Biochemist: The target is a bacterial DUF2917 domain-containing protein: MDLRLLAEGPSFRLVAASVHGILWLQTHFESEHWELLAEGHVIVSRSDAETLMFDASEAGLNVSPLPSLSPTQHA

The starting nanobody, numbered sequentially along its chain, is: DVQLVESGGGVVQPGGSLRLSCVASGYTVSELVTGWYRQAPGKEREKVAHILSNGRTYYADSAKGRFTISRDESKNTVYLQMNSLRPEDTAAYYCRAFDIDDLSTYWGQGTLVTVSS

Backbone model:
Amino acid sequence: MDLRLLAEGPSFRLVAASVHGILWLQTHFESEHWELLAEGHVIVSRSDAETLMFDASEAGLNVSPLPSLSPTQHA
Amino acid sequence: DVQLVESGGGVVQPGGSLRLSCVASGYTVSELVTGWYRQAPGKEREKVAHILSNGRTYYADSAKGRFTISRDESKNTVYLQMNSLRPEDTAAYYCRAFDIDDLSTYWGQGTLVTVSS
Repeated sequence: MDLRLLAEGPSFRLVAASVHGILWLQTHFESEHWELLAEGHVIVSRSDAETLMFDASEAGLNVSPLPSLSPTQHA
Repeated sequence: DVQLVESGGGVVQPGGSLRLSCVASGYTVSELVTGWYRQAPGKEREKVAHILSNGRTYYADSAKGRFTISRDESKNTVYLQMNSLRPEDTAAYYCRAFDIDDLSTYWGQGTLVTVSS
């Protein structure tokens, strides 16, 4: 699994799940954002998520939703 | 079932124009991302243009200024208007739909464009 996508209200959180996923995202973000990418703290709009995931999935990255649609873990 | 059917391909002279159509069924075109791709013999498939669910568009450098992607929700169709065609535009053209909510992709069967000379 290379990339995961977590819906957070109207926005999406990008989570790199492999070295391949991190490197691919680094080609799409400036170097000052790279630590946030590695930490899973990058939040993007729905349109930016569509752009990124449309391209990532066609480029052969393994992308999946996180189980964010599950109930919160403890409430 | 989700289906995409391309049409509008054909043979045209350099400098000519064609309009490709991608008719969708099983979903509404404004719900998903739609893109046009092309593949010439012996080459890798490449994206030509896409239109996001909110209507924002993107064009590859090879297409900018010559091609226009658009959609018509009343006909559930995405178009690629291709102007000023060149021999290097000769390829099979495919539409692709993508759903951000479940990350699924759908492809059409393709339509052939030949720019003669």

Structural biologist: Every structure and binding effect here is a model's prediction, with no laboratory measurement behind it.

Biochemist: Take S53Q in CDR2, with D101I and L103E in CDR3. S53 hydrogen-bonds to target E50, D101 pairs with target R46, and L103 rests on target M53 and V63 to P65.

Structural biologist: The design underperforms badly in silico, with no reliable pose. Losing a salt bridge while pushing charge into a greasy patch may explain it.

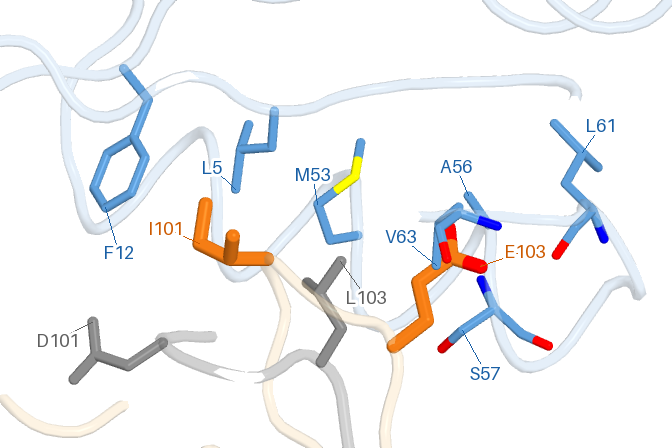
L103E and D101I overlaid on the earlier pose near target M53 and V63, with old side chains gray, new ones orange and target residues blue. In every panel, a dashed line is a polar contact in that particular model; the discussion ignores those that don't recur across predictions.

Biochemist: What about V33A, H50E and N54H? V33 in CDR1 touches target E50 and F54; in CDR2, H50 meets target F54 and N54 grazes target S47.

Structural biologist: Predicted affinity falls sharply, and the placement is uncertain. The changes probably strip cover from target F54 and bring an acid near target E50.

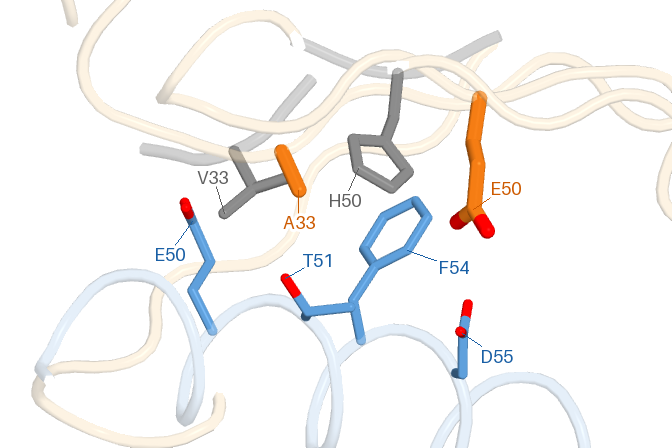
H50E and V33A beside target E50, T51, F54 and D55.

Biochemist: And S53T with D102T? S53 bonds to target E50, while D102 in CDR3 has no stable partner.

Structural biologist: Predicted affinity is essentially unchanged, so neither stays. Threonine 53 preserves the hydrogen bonds and adds packing against target E50; T102 remains unengaged.

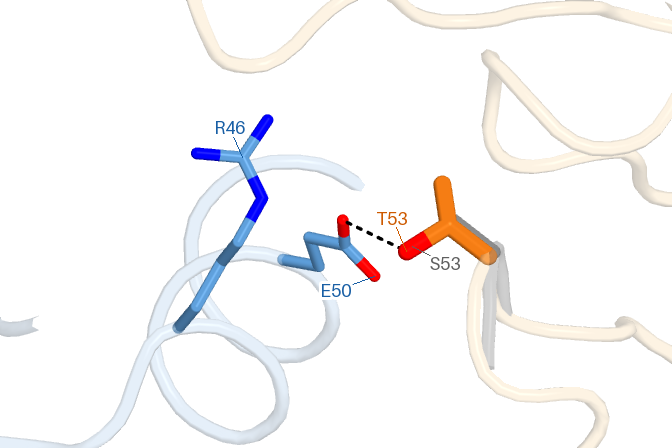
S53T beside target R46 and E50.

Biochemist: Suppose S53T comes with L52T and L103M. L52 in CDR2 lies against target S47, and L103 against target M53 and V63 to P65.

Structural biologist: This outperforms the start in silico and becomes the running best. T52 hydrogen-bonds to target S47, both threonines pack against target E50, and flexible M103 also reaches target L5. Binder H50 and N54 gain bonds to target T51 and S47, respectively. Small hydroxyl groups seem to suit this polar helix surface, though no change is isolated.

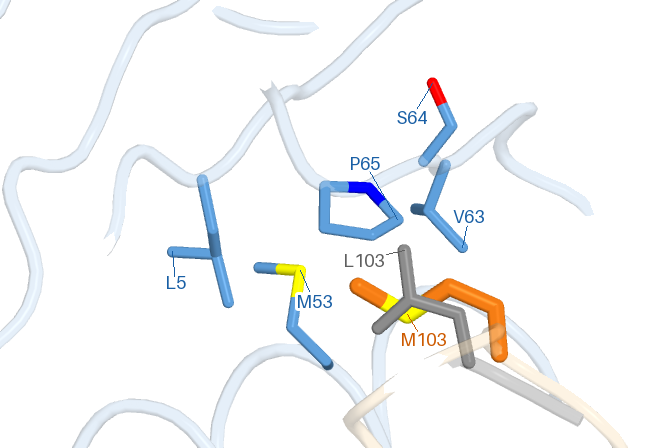
L103M among target L5, M53, V63, S64 and P65.

Biochemist: How about G35P, T52I and Y58I? G35 in CDR1 skims target F54, T52 bonds to target S47, and Y58 in CDR2 brushes target S47, D48 and T51.

Structural biologist: They are expected to reduce affinity greatly, and no dependable complex emerges. Isoleucine lacks the hydroxyl, and proline may distort the nanobody's strand.

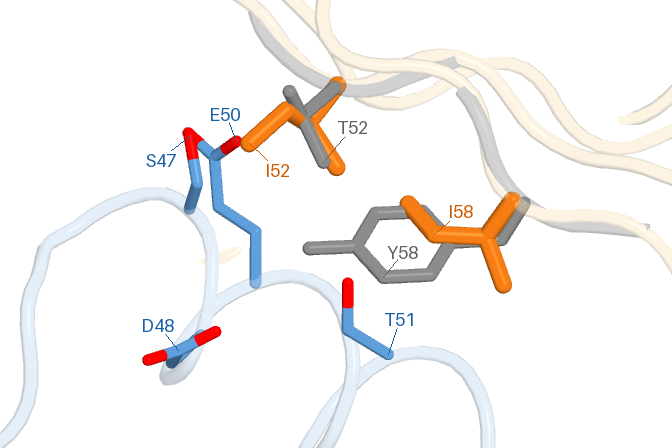
T52I and Y58I overlaid on the earlier pose near target S47, D48, E50 and T51.

Biochemist: Consider T52N, R56Q and R96Y. T52 bonds to target S47, and R56 in CDR2 pairs with target D48. R96 in CDR3 bonds to target S57 and the backbone of target F54.

Structural biologist: The design underperforms in silico. N52 and Q56 both bond to target S47, but the salt bridge goes and Y96 only packs against target F54. Binder V33 and H50 also lose that ring, so the new bonds apparently cannot compensate.

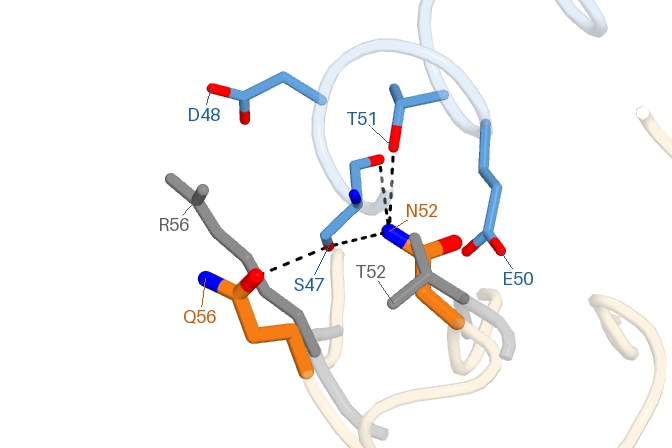
T52N and R56Q near target S47, D48, E50 and T51.

Biochemist: What of Y58H, I100P and D101Y? Y58 is marginal, I100 in CDR3 contacts target L5, A49, E50 and M53, and D101 pairs with target R46.

Structural biologist: Together they are expected to enhance affinity, giving a new running best. P100 packs against target E50, M53 and L66, with a backbone-to-backbone hydrogen bond to L66. Y101 bonds to target R46 and also leans on L66, while H58 stays marginal. Engaging that target loop probably helps.

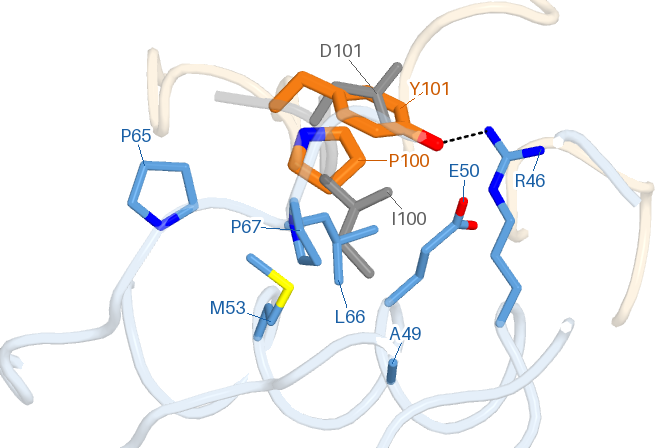
I100P and D101Y near target R46, E50, M53 and L66.

Biochemist: Then R96S and Y101H? R96 holds target F54, S57 and E58, and Y101 spans target R46 and L66.

Structural biologist: That underperforms heavily in silico, without a trustworthy pose. Both replacements are shorter and may not reach their partners.

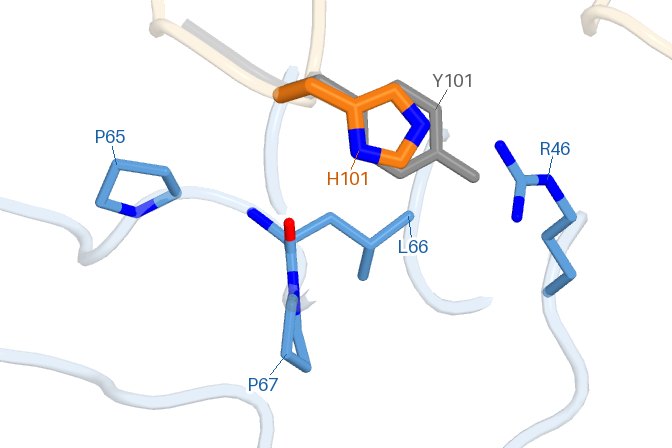
Y101H near target R46, P65, L66 and P67.

Biochemist: And R96N with P100V? R96 bonds to target F54 and S57; P100 meets target E50, M53 and L66.

Structural biologist: A large drop in affinity is expected. V100 retains proline's contacts, whereas N96 loses both bonds and framework W107 leaves target E58. Suspicion falls on position 96.

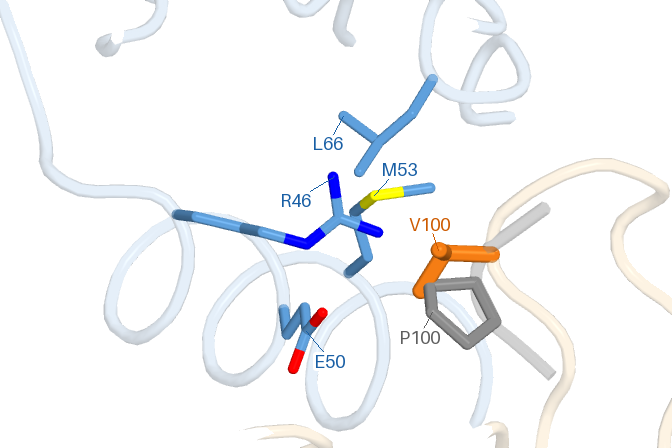
P100V beside target R46, E50, M53 and L66.

Biochemist: Take H50Q, R96W and Y101E. H50 touches target T51 and F54, R96 bonds to target F54 and S57, and Y101 spans target R46 and L66.

Structural biologist: In silico, it falls far below the running best. E101 forms a salt bridge with target R46 and bonds to target S68, but leaves L66. W96 lacks arginine's bonds, and Q50 and V33 lose target F54, suggesting a loosened core.

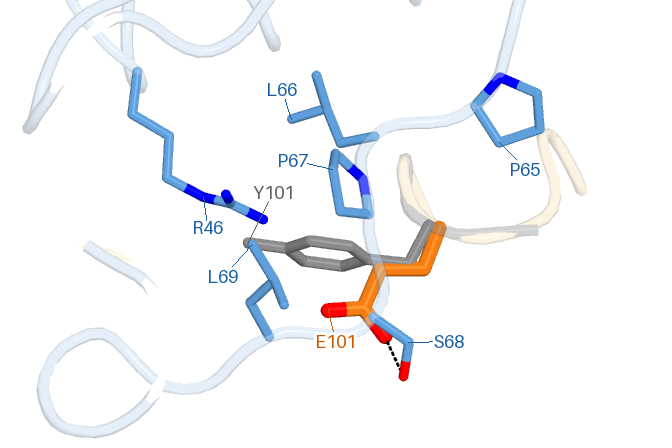
Y101E near target R46, L66 and S68.

Biochemist: What happens with T53S and Y101G? T53 bonds and packs with target E50; Y101 contacts target R46 and L66.

Structural biologist: These are expected to reduce affinity. S53 keeps the bonds without the packing, and G101 merely brushes the target loop. Serine and threonine looked interchangeable earlier, so the missing tyrosine is the likelier cause.

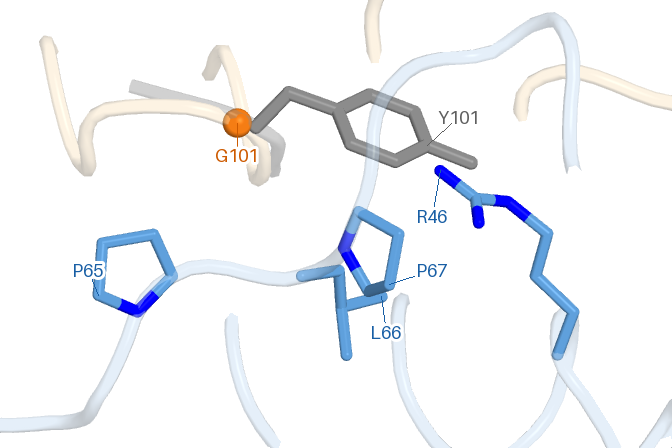
Y101G near target R46, P65, L66 and P67.

Biochemist: How about R96P and F98Y? R96 bonds to target F54 and S57, while F98 in CDR3 lies on target M53, F54 and S57.

Structural biologist: The pair underperforms severely in silico, leaving the pose unresolved. Proline cannot donate arginine's hydrogen bonds and may bend the base of CDR3.

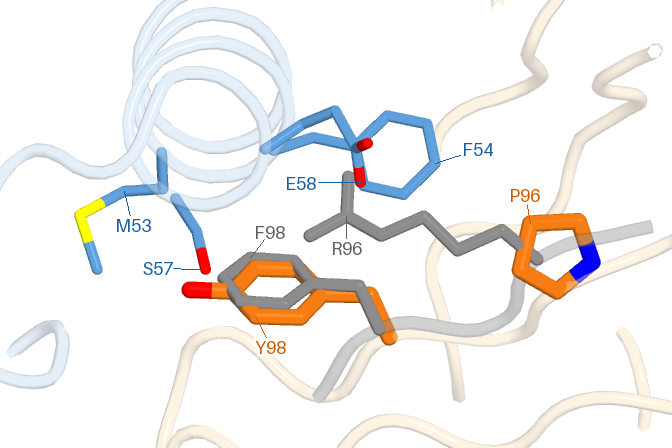
F98Y and R96P near target M53, F54, S57 and E58.

Biochemist: And F98L with D102T? F98 covers those same target residues, and D102 now grazes target P65.

Structural biologist: This outperforms the running best in silico and replaces it. L98 keeps target M53 and F54 but releases S57; T102 stays peripheral. Leucine may fit more comfortably, but the contacts do not explain the gain.

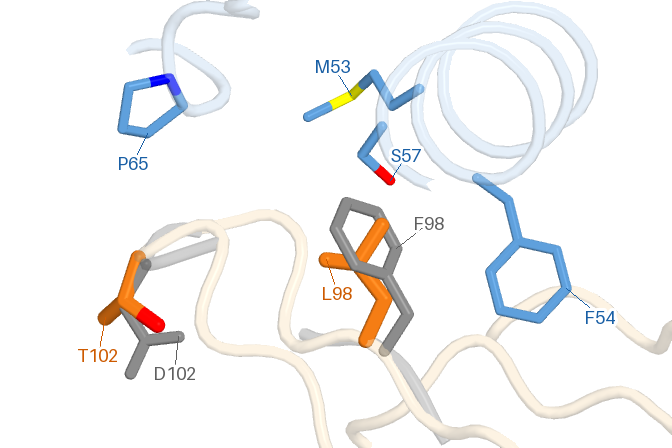
F98L and D102T near target M53, F54, S57 and P65.

Biochemist: Consider T34I, R56S and D99N. T34 in CDR1 skims target F54, R56 now rests on target S47, and D99 in CDR3 has no consistent contact.

Structural biologist: Predicted affinity holds level, and the running best stands. I34 and S56 make only glancing contact and N99 nothing steady, as fits peripheral positions.

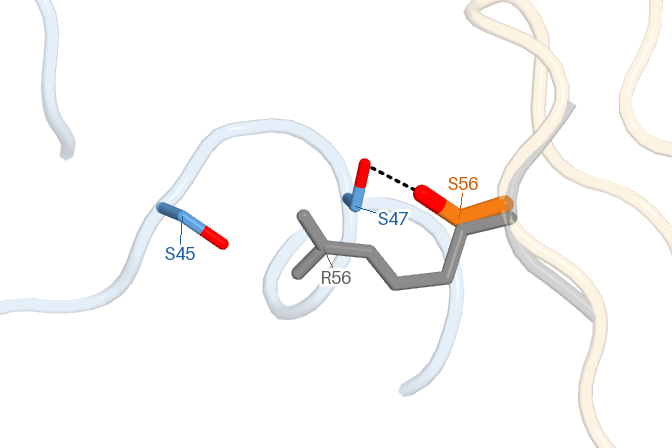
R56S near target S45 and S47.

Biochemist: What about L98P, P100L and Y101T? L98 covers target M53 and F54, P100 meets target E50, M53 and L66, and Y101 spans target R46 and L66.

Structural biologist: They are expected to reduce affinity substantially. P98 loses target M53, L100 keeps its backbone bond to target L66 but not the packing, and T101 loses target R46. CDR3 probably fits less snugly throughout.

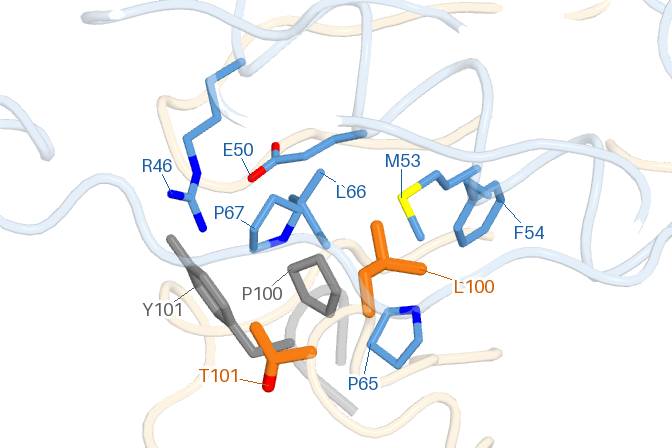
P100L and Y101T near target R46, E50, M53 and L66.

Biochemist: Suppose V33L, H58F and L98Y. V33 touches target E50 and F54, H58 grazes target T51, and L98 covers target M53 and F54.

Structural biologist: That design underperforms in silico. L33 keeps valine's partners and F58 stays marginal. Y98 adds target S57, but binder M103 slips off target M53, perhaps through crowding.

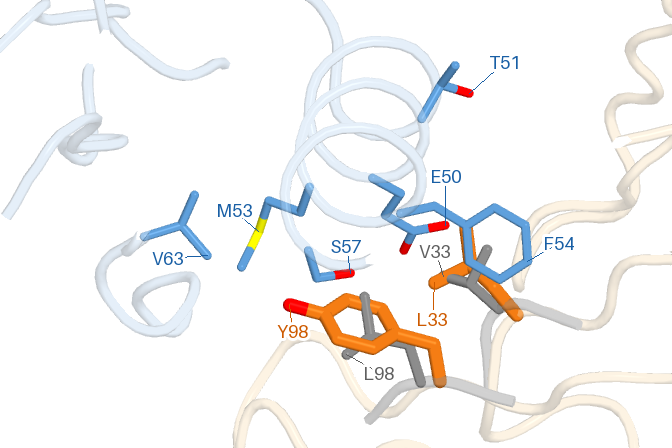
L98Y and V33L near target E50, M53, F54 and S57.

Biochemist: And V33M, G35M and Y101F? V33 packs against target E50 and F54, G35 skims that ring, and Y101 bonds to target R46.

Structural biologist: Expected affinity drops steeply, with no convincing pose. The methionines may crowd target F54, and phenylalanine lacks tyrosine's hydroxyl.

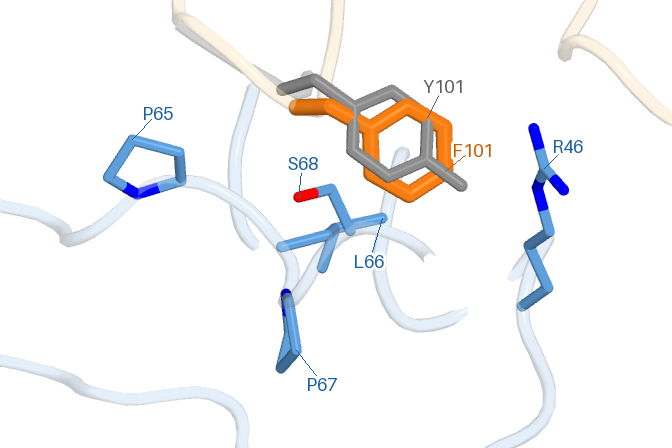
Y101F near target R46, L66 and P67.

Biochemist: What of H50W, R96I and M103L? H50 bonds to target T51, R96 to target F54 and S57, and M103 touches target M53, V63 and P65.

Structural biologist: It underperforms by a wide margin in silico and finds no settled pose. Leucine 103 was compatible with the starting pose, so bulky tryptophan or the lost arginine seems more responsible.

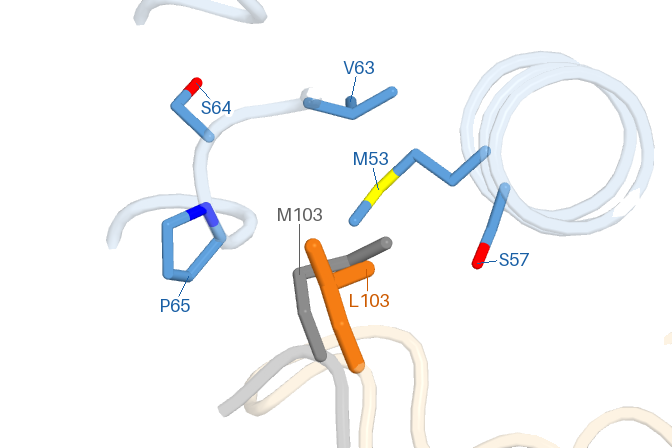
M103L near target M53, V63 and P65.

Biochemist: Which design is best overall?

Structural biologist: The one carrying L52T, S53T, Y58H, F98L, I100P, D101Y, D102T and L103M. It far outperforms the start in silico, with a confidently predicted interface: DVQLVESGGGVVQPGGSLRLSCVASGYTVSELVTGWYRQAPGKEREKVAHITTNGRTHYADSAKGRFTISRDESKNTVYLQMNSLRPEDTAAYYCRALDPYTMSTYWGQGTLVTVSS

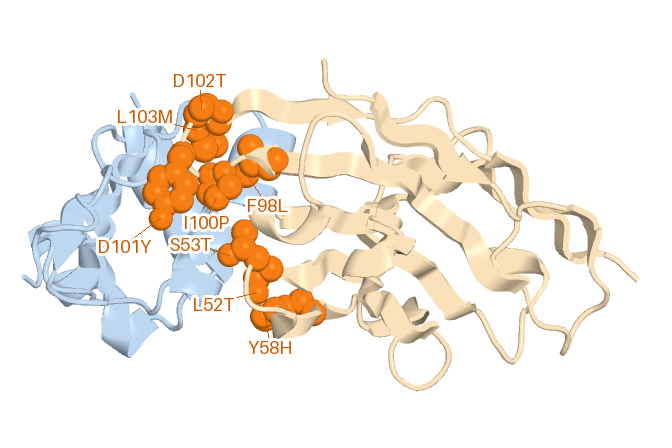
The final complex, with the target pale blue, the binder pale orange and side chains differing from the start as orange spheres.

Biochemist: So what does this target want from a binder?

Structural biologist: The predictions favor close cover of target M53 and F54, shared among binder V33, Y37, H50, L98, P100 and M103, with moderately sized nonpolar side chains at 33, 98 and 103. They favor arginine at 96 for target F54 and S57, and small hydroxyl-bearing residues at 52 and 53 beside target S47 and E50. Binder P100 and Y101 engage target L66, with the tyrosine also bonding to target R46. Framework R45 and K47 pair with target E58 and D55, respectively, though neither is varied.

The predictions argue against replacing R96, H50 or Y101, adding bulk or proline at 35, and placing charge at 103. Since the changes always come in groups, each individual preference remains an inference.